Interviewer: How does a small protein grip a surface that mixes exposed strands, greasy side chains and acidic residues? The target is a type II toxin-antitoxin system HicB family antitoxin from Mycobacteriales.

Target sequence: MTTQLTATATRSEGWWAVSVPEVDGLFTQARSLDEIPAMVRDALTLFPEYGIDPADTEISVEMVASTE

Starting minibinder: SSSKLNKRERYVRQALKLGGGGENLIVVFAKMIRSESQLEAFKAFLIAIVEEAKAKGDEEALKILRKAAERLAKSKKEKVRKVGEEVLKVLNQ

A model of the two together, with the target as the first chain:
Amino acid sequence: MTTQLTATATRSEGWWAVSVPEVDGLFTQARSLDEIPAMVRDALTLFPEYGIDPADTEISVEMVASTE
Amino acid sequence: SSSKLNKRERYVRQALKLGGGGENLIVVFAKMIRSESQLEAFKAFLIAIVEEAKAKGDEEALKILRKAAERLAKSKKEKVRKVGEEVLKVLNQ
Repeated sequence: MTTQLTATATRSEGWWAVSVPEVDGLFTQARSLDEIPAMVRDALTLFPEYGIDPADTEISVEMVASTE
Repeated sequence: SSSKLNKRERYVRQALKLGGGGENLIVVFAKMIRSESQLEAFKAFLIAIVEEAKAKGDEEALKILRKAAERLAKSKKEKVRKVGEEVLKVLNQ
């Protein structure tokens, strides 16, 4: 089964800061929005206890405005 | 060969992927936290990279981490302030 994940993305100083609420402790970054799924999948390899196959994920990117 | 990563090694590898985002990126991550479990993981992440920087004598990383922790300790959100204070305590050890 494909695992559905949300990548919350906020712009910061030339980078997108990325967090995945479904995977506690997963924080990553990307240069562009279209790179976010690949960056999330790469970071998932560090969280094997979640049992998520990075190749079998659908990642929805949600842009969140960052104040300040 | 990374299926047996301990907590410290996992967070160090994660930090290496963050590149030059540094102090500001850490502060932005704190603003993105939406649960207690994320907050605890964020704290563990910061402490692990402080401990790694100390072990390697990486003074530039320690300066960046201290600046970030000082900004967290000034957060309007009490739980984020406490994270900053705990990280500063580790930095001062």

Designer: Binder helix 1 meets target F27, L46 and the acids D42 and E49. Helix 2 lies across the strands, and helix 3 reaches target S19, D24 and F27. All structures and binding effects here are computed, not measured.

Interviewer: Does Y11K+L18I+L25I hurt binding?

Designer: Yes, it is predicted to. Binder I18 loses the leucine's backbone hydrogen bond to target Q29 and most of its packing, perhaps because a beta-branched side chain fits this loop poorly. I25 still meets target A17 and Q29, while K11 gives up only a glancing contact. The starting sequence remains the working design.

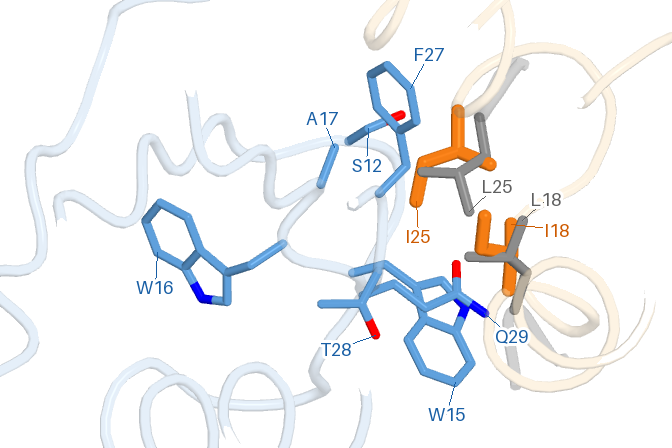
L25I and L18I near target A17, T28 and Q29, with old side chains gray, new ones orange and target residues blue. In every panel, a dashed line is a polar contact in that particular model; the description keeps to bonds found in a majority of the models.

Interviewer: Does G21K disrupt association with the target?

Designer: Yes, severely, in the prediction. This loop glycine only grazes target Q29, and the candidate has no reliable placement, so the contacts leave the loss unexplained.

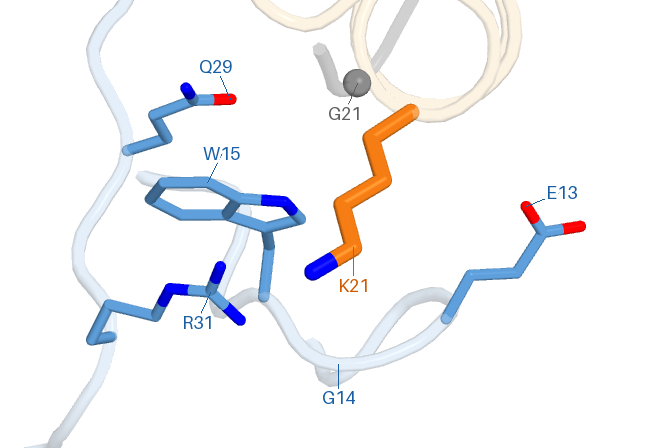
G21K overlaid on the earlier pose, near target W15 and Q29.

Interviewer: What happens with M32Q+Q38E?

Designer: Predicted binding deteriorates sharply, with no dependable pose. Binder M32 in helix 2 had covered target T8 and A17 through S19, and Q38 in helix 3 had hydrogen-bonded to S19. Glutamate might be repelled by target D24, but the mutations' effects cannot be separated here.

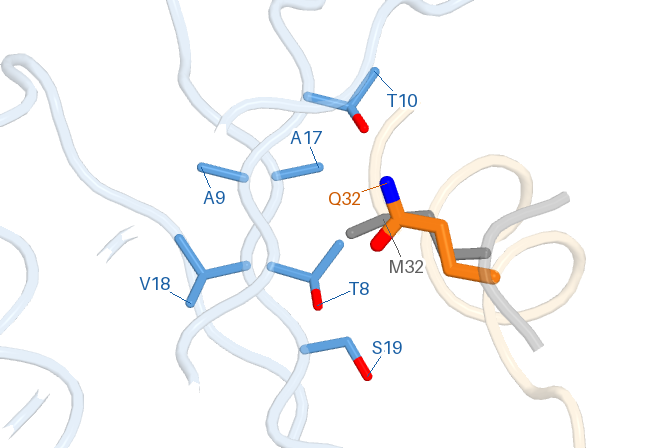
M32Q overlaid on the earlier pose, near target T8, T10, A17 and S19.

Interviewer: Quick check on S35A+F42Y: gain, loss or wash?

Designer: A large predicted loss, leaving the pose uncertain. Binder S35 only brushes target D24, whereas F42 rests against target F27. Tyrosine's hydroxyl may be awkward in that nonpolar contact.

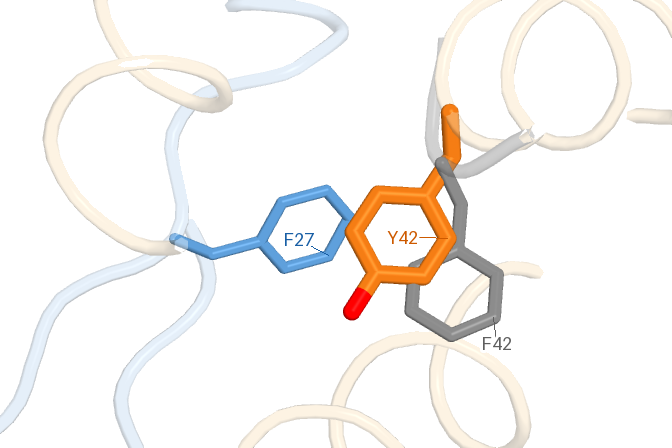
F42Y overlaid on the earlier pose, beside target F27.

Interviewer: Does L18R+F29M weaken binding?

Designer: Yes, greatly, in the model, and no convincing pose emerges. Binder L18 lies against target T28 and Q29, and F29 against A17, F27 and T28. A charge and a flexible chain plausibly make poor substitutes for that packing.

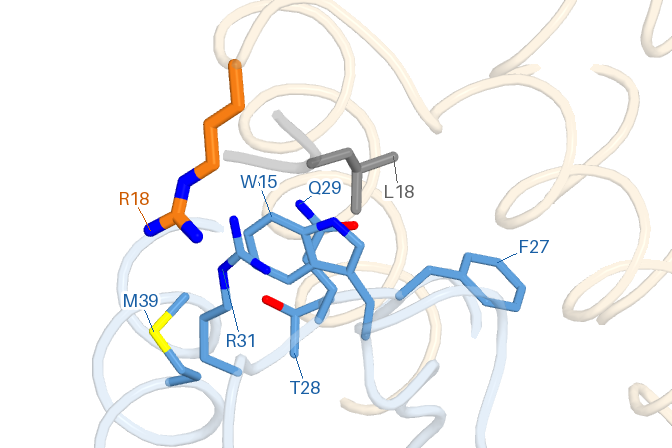
L18R overlaid on the earlier pose, near target T28 and Q29.

Interviewer: Does Q38K disturb association?

Designer: Yes, predicted association falls steeply, with no trustworthy pose. Lysine may be unable to reproduce glutamine's hydrogen bond to target S19, and nearby acids evidently do not compensate.

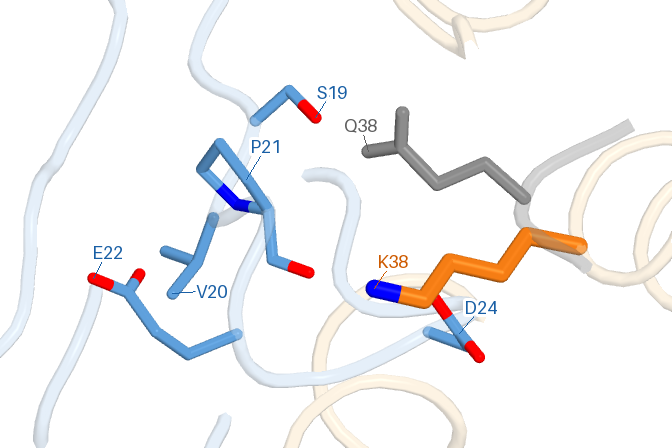
Q38K overlaid on the earlier pose, near target S19, E22 and D24.

Interviewer: What becomes of binding with Q14F+N24P?

Designer: It is expected to deteriorate, and the placement is doubtful. Binder Q14 hydrogen-bonds to the backbone of target G25 and F27, which a phenyl ring cannot do. Proline likewise cannot supply binder N24's hydrogen bond to target E13.

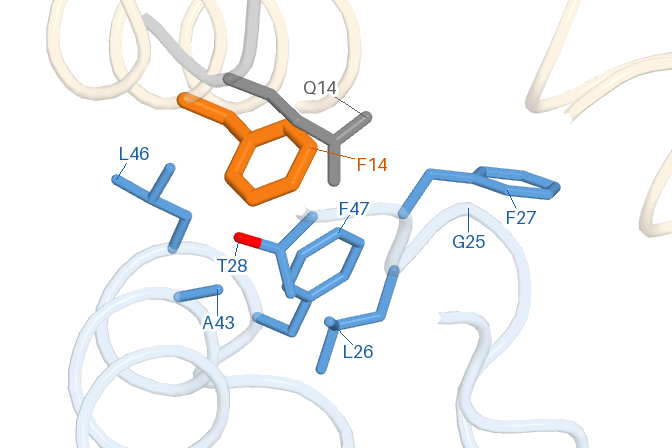
Q14F near target G25, F27 and F47.

Interviewer: L25V+R34K+F42Y: gain, loss or wash?

Designer: A heavy predicted loss, without a settled pose. Valine may fall short of binder L25's contacts with target A17 and Q29, while R34 scarcely reaches target V64. F42Y appears in a losing candidate again, though never alone. The working design is still the start.

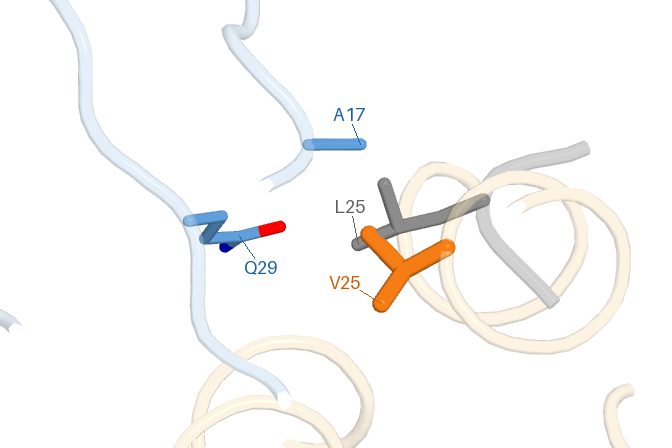
L25V overlaid on the earlier pose, near target A17 and Q29.

Interviewer: Does N24D+M32Q hurt binding?

Designer: No, it is predicted to help, and this becomes the working design. Binder Q32 keeps much of methionine's packing while hydrogen-bonding to the backbone of target T8 and A17 and to T10 and S19. That may outweigh binder D24 trading a hydrogen bond for like-charge proximity to target E13, and Q38 losing its bond to S19. It also casts suspicion on Q38E in the earlier pairing.

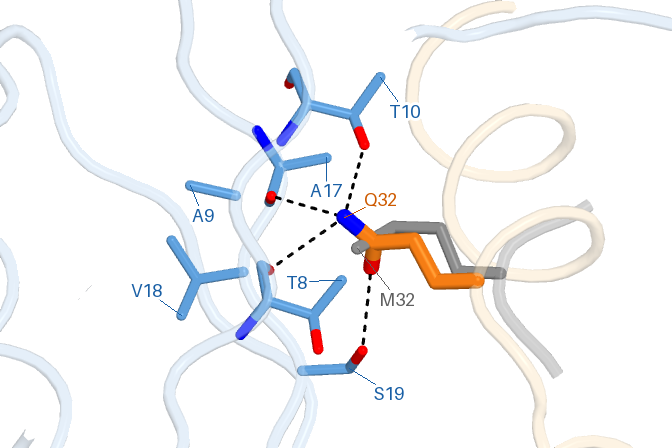
M32Q among target T8, T10, A17 and S19.

Interviewer: Does G19K+G21K+G22A disrupt association?

Designer: No, modelled association improves, and all three are carried forward. Binder G19 had only skimmed target W15 and Q29, but K19 leans on W15 and makes a backbone hydrogen bond to Q29. Binder R10 also regains a bond to target L46's backbone. K21 and A22 make no lasting contact, though fewer glycines may steady the loop and helix 2. G21K, damaging alone, is tolerated in this setting.

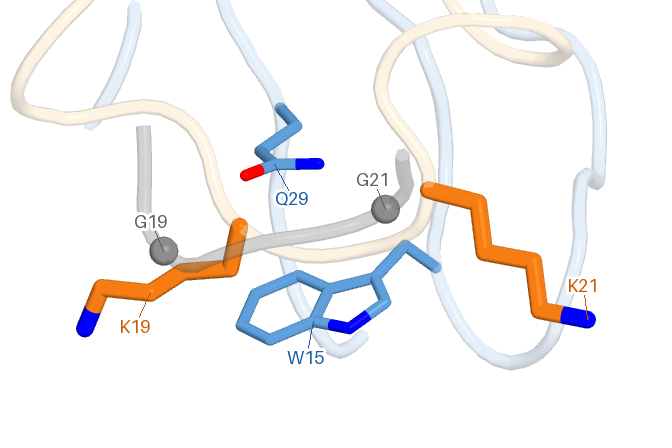
G19K and G21K near target W15 and Q29.

Interviewer: What happens with Y11F+Q38F?

Designer: Computed binding drops sharply, and the pose is unresolved. In the working design, binder Y11 sits against target G25 and F47, and Q38 makes a backbone hydrogen bond with target D24. A bulky ring may suit that acidic loop poorly, although the lost tyrosine hydroxyl could matter too.

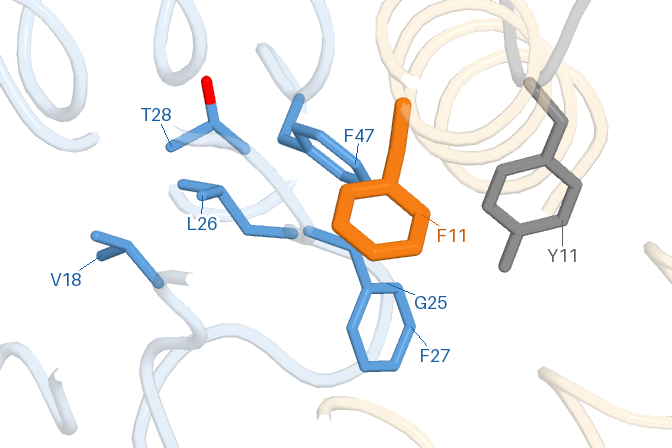
Y11F overlaid on the earlier pose, near target G25 and F47.

Interviewer: And S37A: gain, loss or wash?

Designer: A predicted gain, giving a new working design. Binder position 37 swaps a hydrogen bond to target D24 for simple packing. Binder Q38 loses its backbone bond to that aspartate, while G20 gains one to target Q29. Alanine's preference for helices may stabilize helix 3.

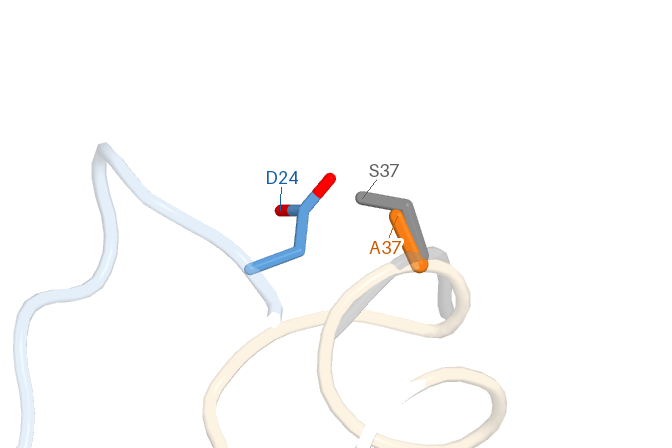
S37A beside target D24.

Interviewer: Does Q14R hurt binding?

Designer: Yes, badly, by prediction. Binder Q14 bonds to the backbone of target G25 and F27 while nestling among L26, F27 and F47. Arginine, probably too long for that niche, holds no stable contact, and the binder shifts. Binder R8 picks up target E49, but the salt bridges from R10 to E49 and K17 to target D42 disappear.

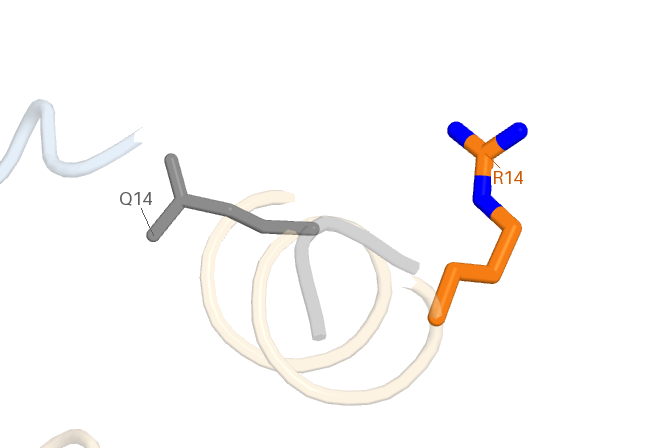
Q14R with the old binder overlaid on the new pose, and no target residue close enough to draw.

Interviewer: Does R13F+K31R disrupt association?

Designer: Yes, strongly, in the model. Binder F13 loses arginine's packing against target L46, while R31 exchanges a bond to target T67's backbone for one to S66 and contact with E68. Binder R8 replaces R10 at target E49, and Q14 loses its bond to target G25, suggesting that helix 1 sits less well.

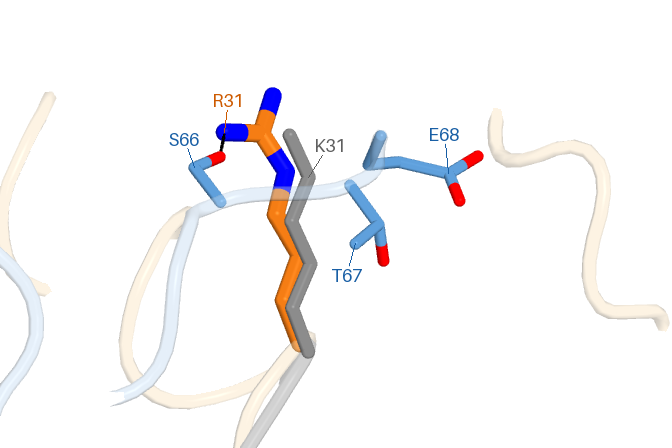
K31R near target S66, T67 and E68.

Interviewer: What happens when the binder carries F42D?

Designer: Predicted binding deteriorates greatly. Aspartate loses the ring's contact with target F27, the pose moves, and binder K19 and G20 release target Q29. The aromatic contact therefore seems to help position the whole binder.

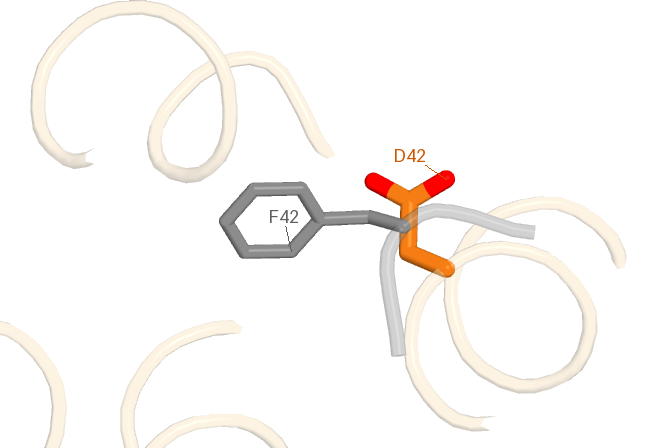
F42D with the old binder overlaid on the new pose, and no target residue within drawing range.

Interviewer: Q38L: gain, loss or wash?

Designer: A large computed loss, with no credible pose. Binder Q38 now simply rests against target D24, so no lost hydrogen bond explains it. A neutral amide may suit that polar spot better than a greasy branch.

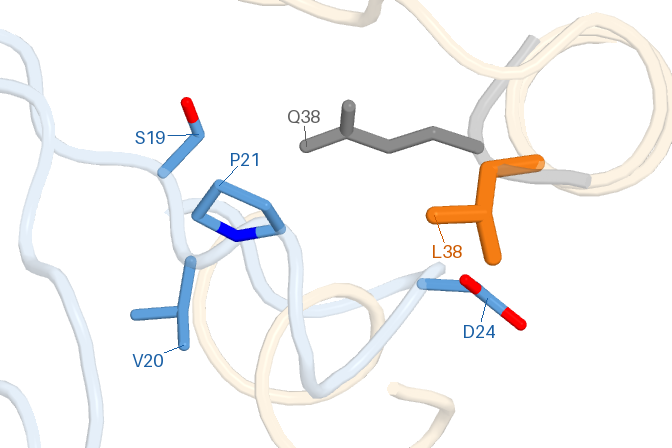
Q38L overlaid on the earlier pose, near target S19 and D24.

Interviewer: Does R13I+Q38E+K43A hurt binding?

Designer: Yes, predicted binding falls a long way, and the placement is unreliable. Binder R13's contact with target L46 is at risk, and E38 would put an acid beside target D24. Binder K43 had no persistent contact. No single mutation can be blamed.

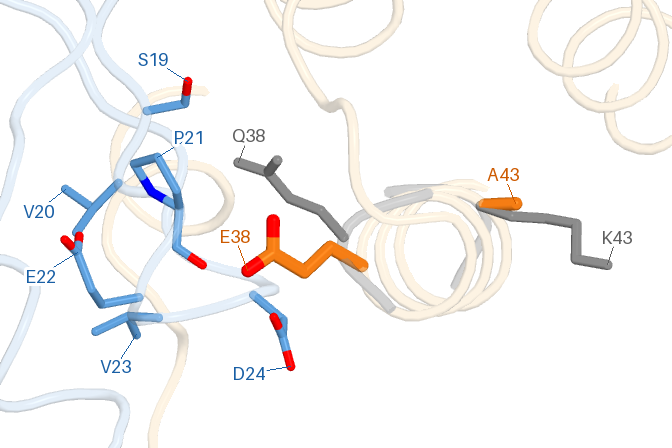
Q38E and K43A overlaid on the earlier pose, near target S19, E22 and D24.

Interviewer: Which design comes out best overall?

Designer: The one carrying G19K+G21K+G22A+N24D+M32Q+S37A. It is predicted to bind far better than the start, with a confidently modelled interface.

Its sequence is: SSSKLNKRERYVRQALKLKGKAEDLIVVFAKQIRSEAQLEAFKAFLIAIVEEAKAKGDEEALKILRKAAERLAKSKKEKVRKVGEEVLKVLNQ

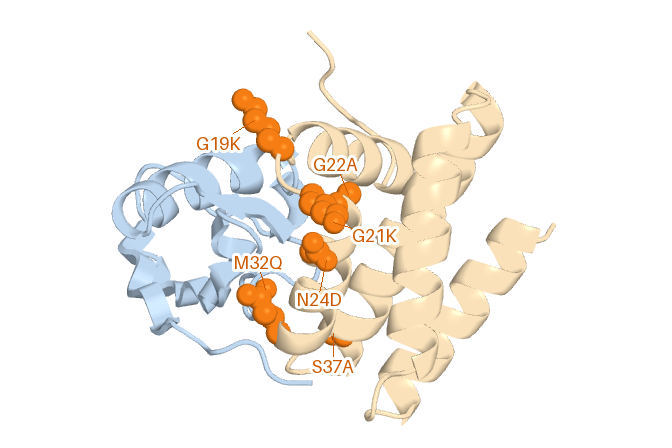
The final complex, with the target pale blue, the binder pale orange and side chains that differ from the start as orange spheres.

Interviewer: So what does this target want from a binder?

Designer: The predictions favor a nonpolar center with well-placed amides. Binder F29 and F42 meet target F27, with L18 and L25 covering the neighboring strands. Q14 bonds to the backbone of the target's G25 and F27, and Q32 to the strands around T8 and A17. On helix 1, R10 and K17 pair with target E49 and D42, while R13 rests on L46.

They also favor a less glycine-rich binder loop that reaches target W15 and bonds to Q29, with alanine at 37 and glutamine at 38 beside target D24. The changes to avoid are bulkier side chains at 14, an acid at 42, and charged or greasy replacements at 38. Tyrosine at 42 and substitutions at 13, 18, 25 and 29 also look unpromising, though those appear only in combination.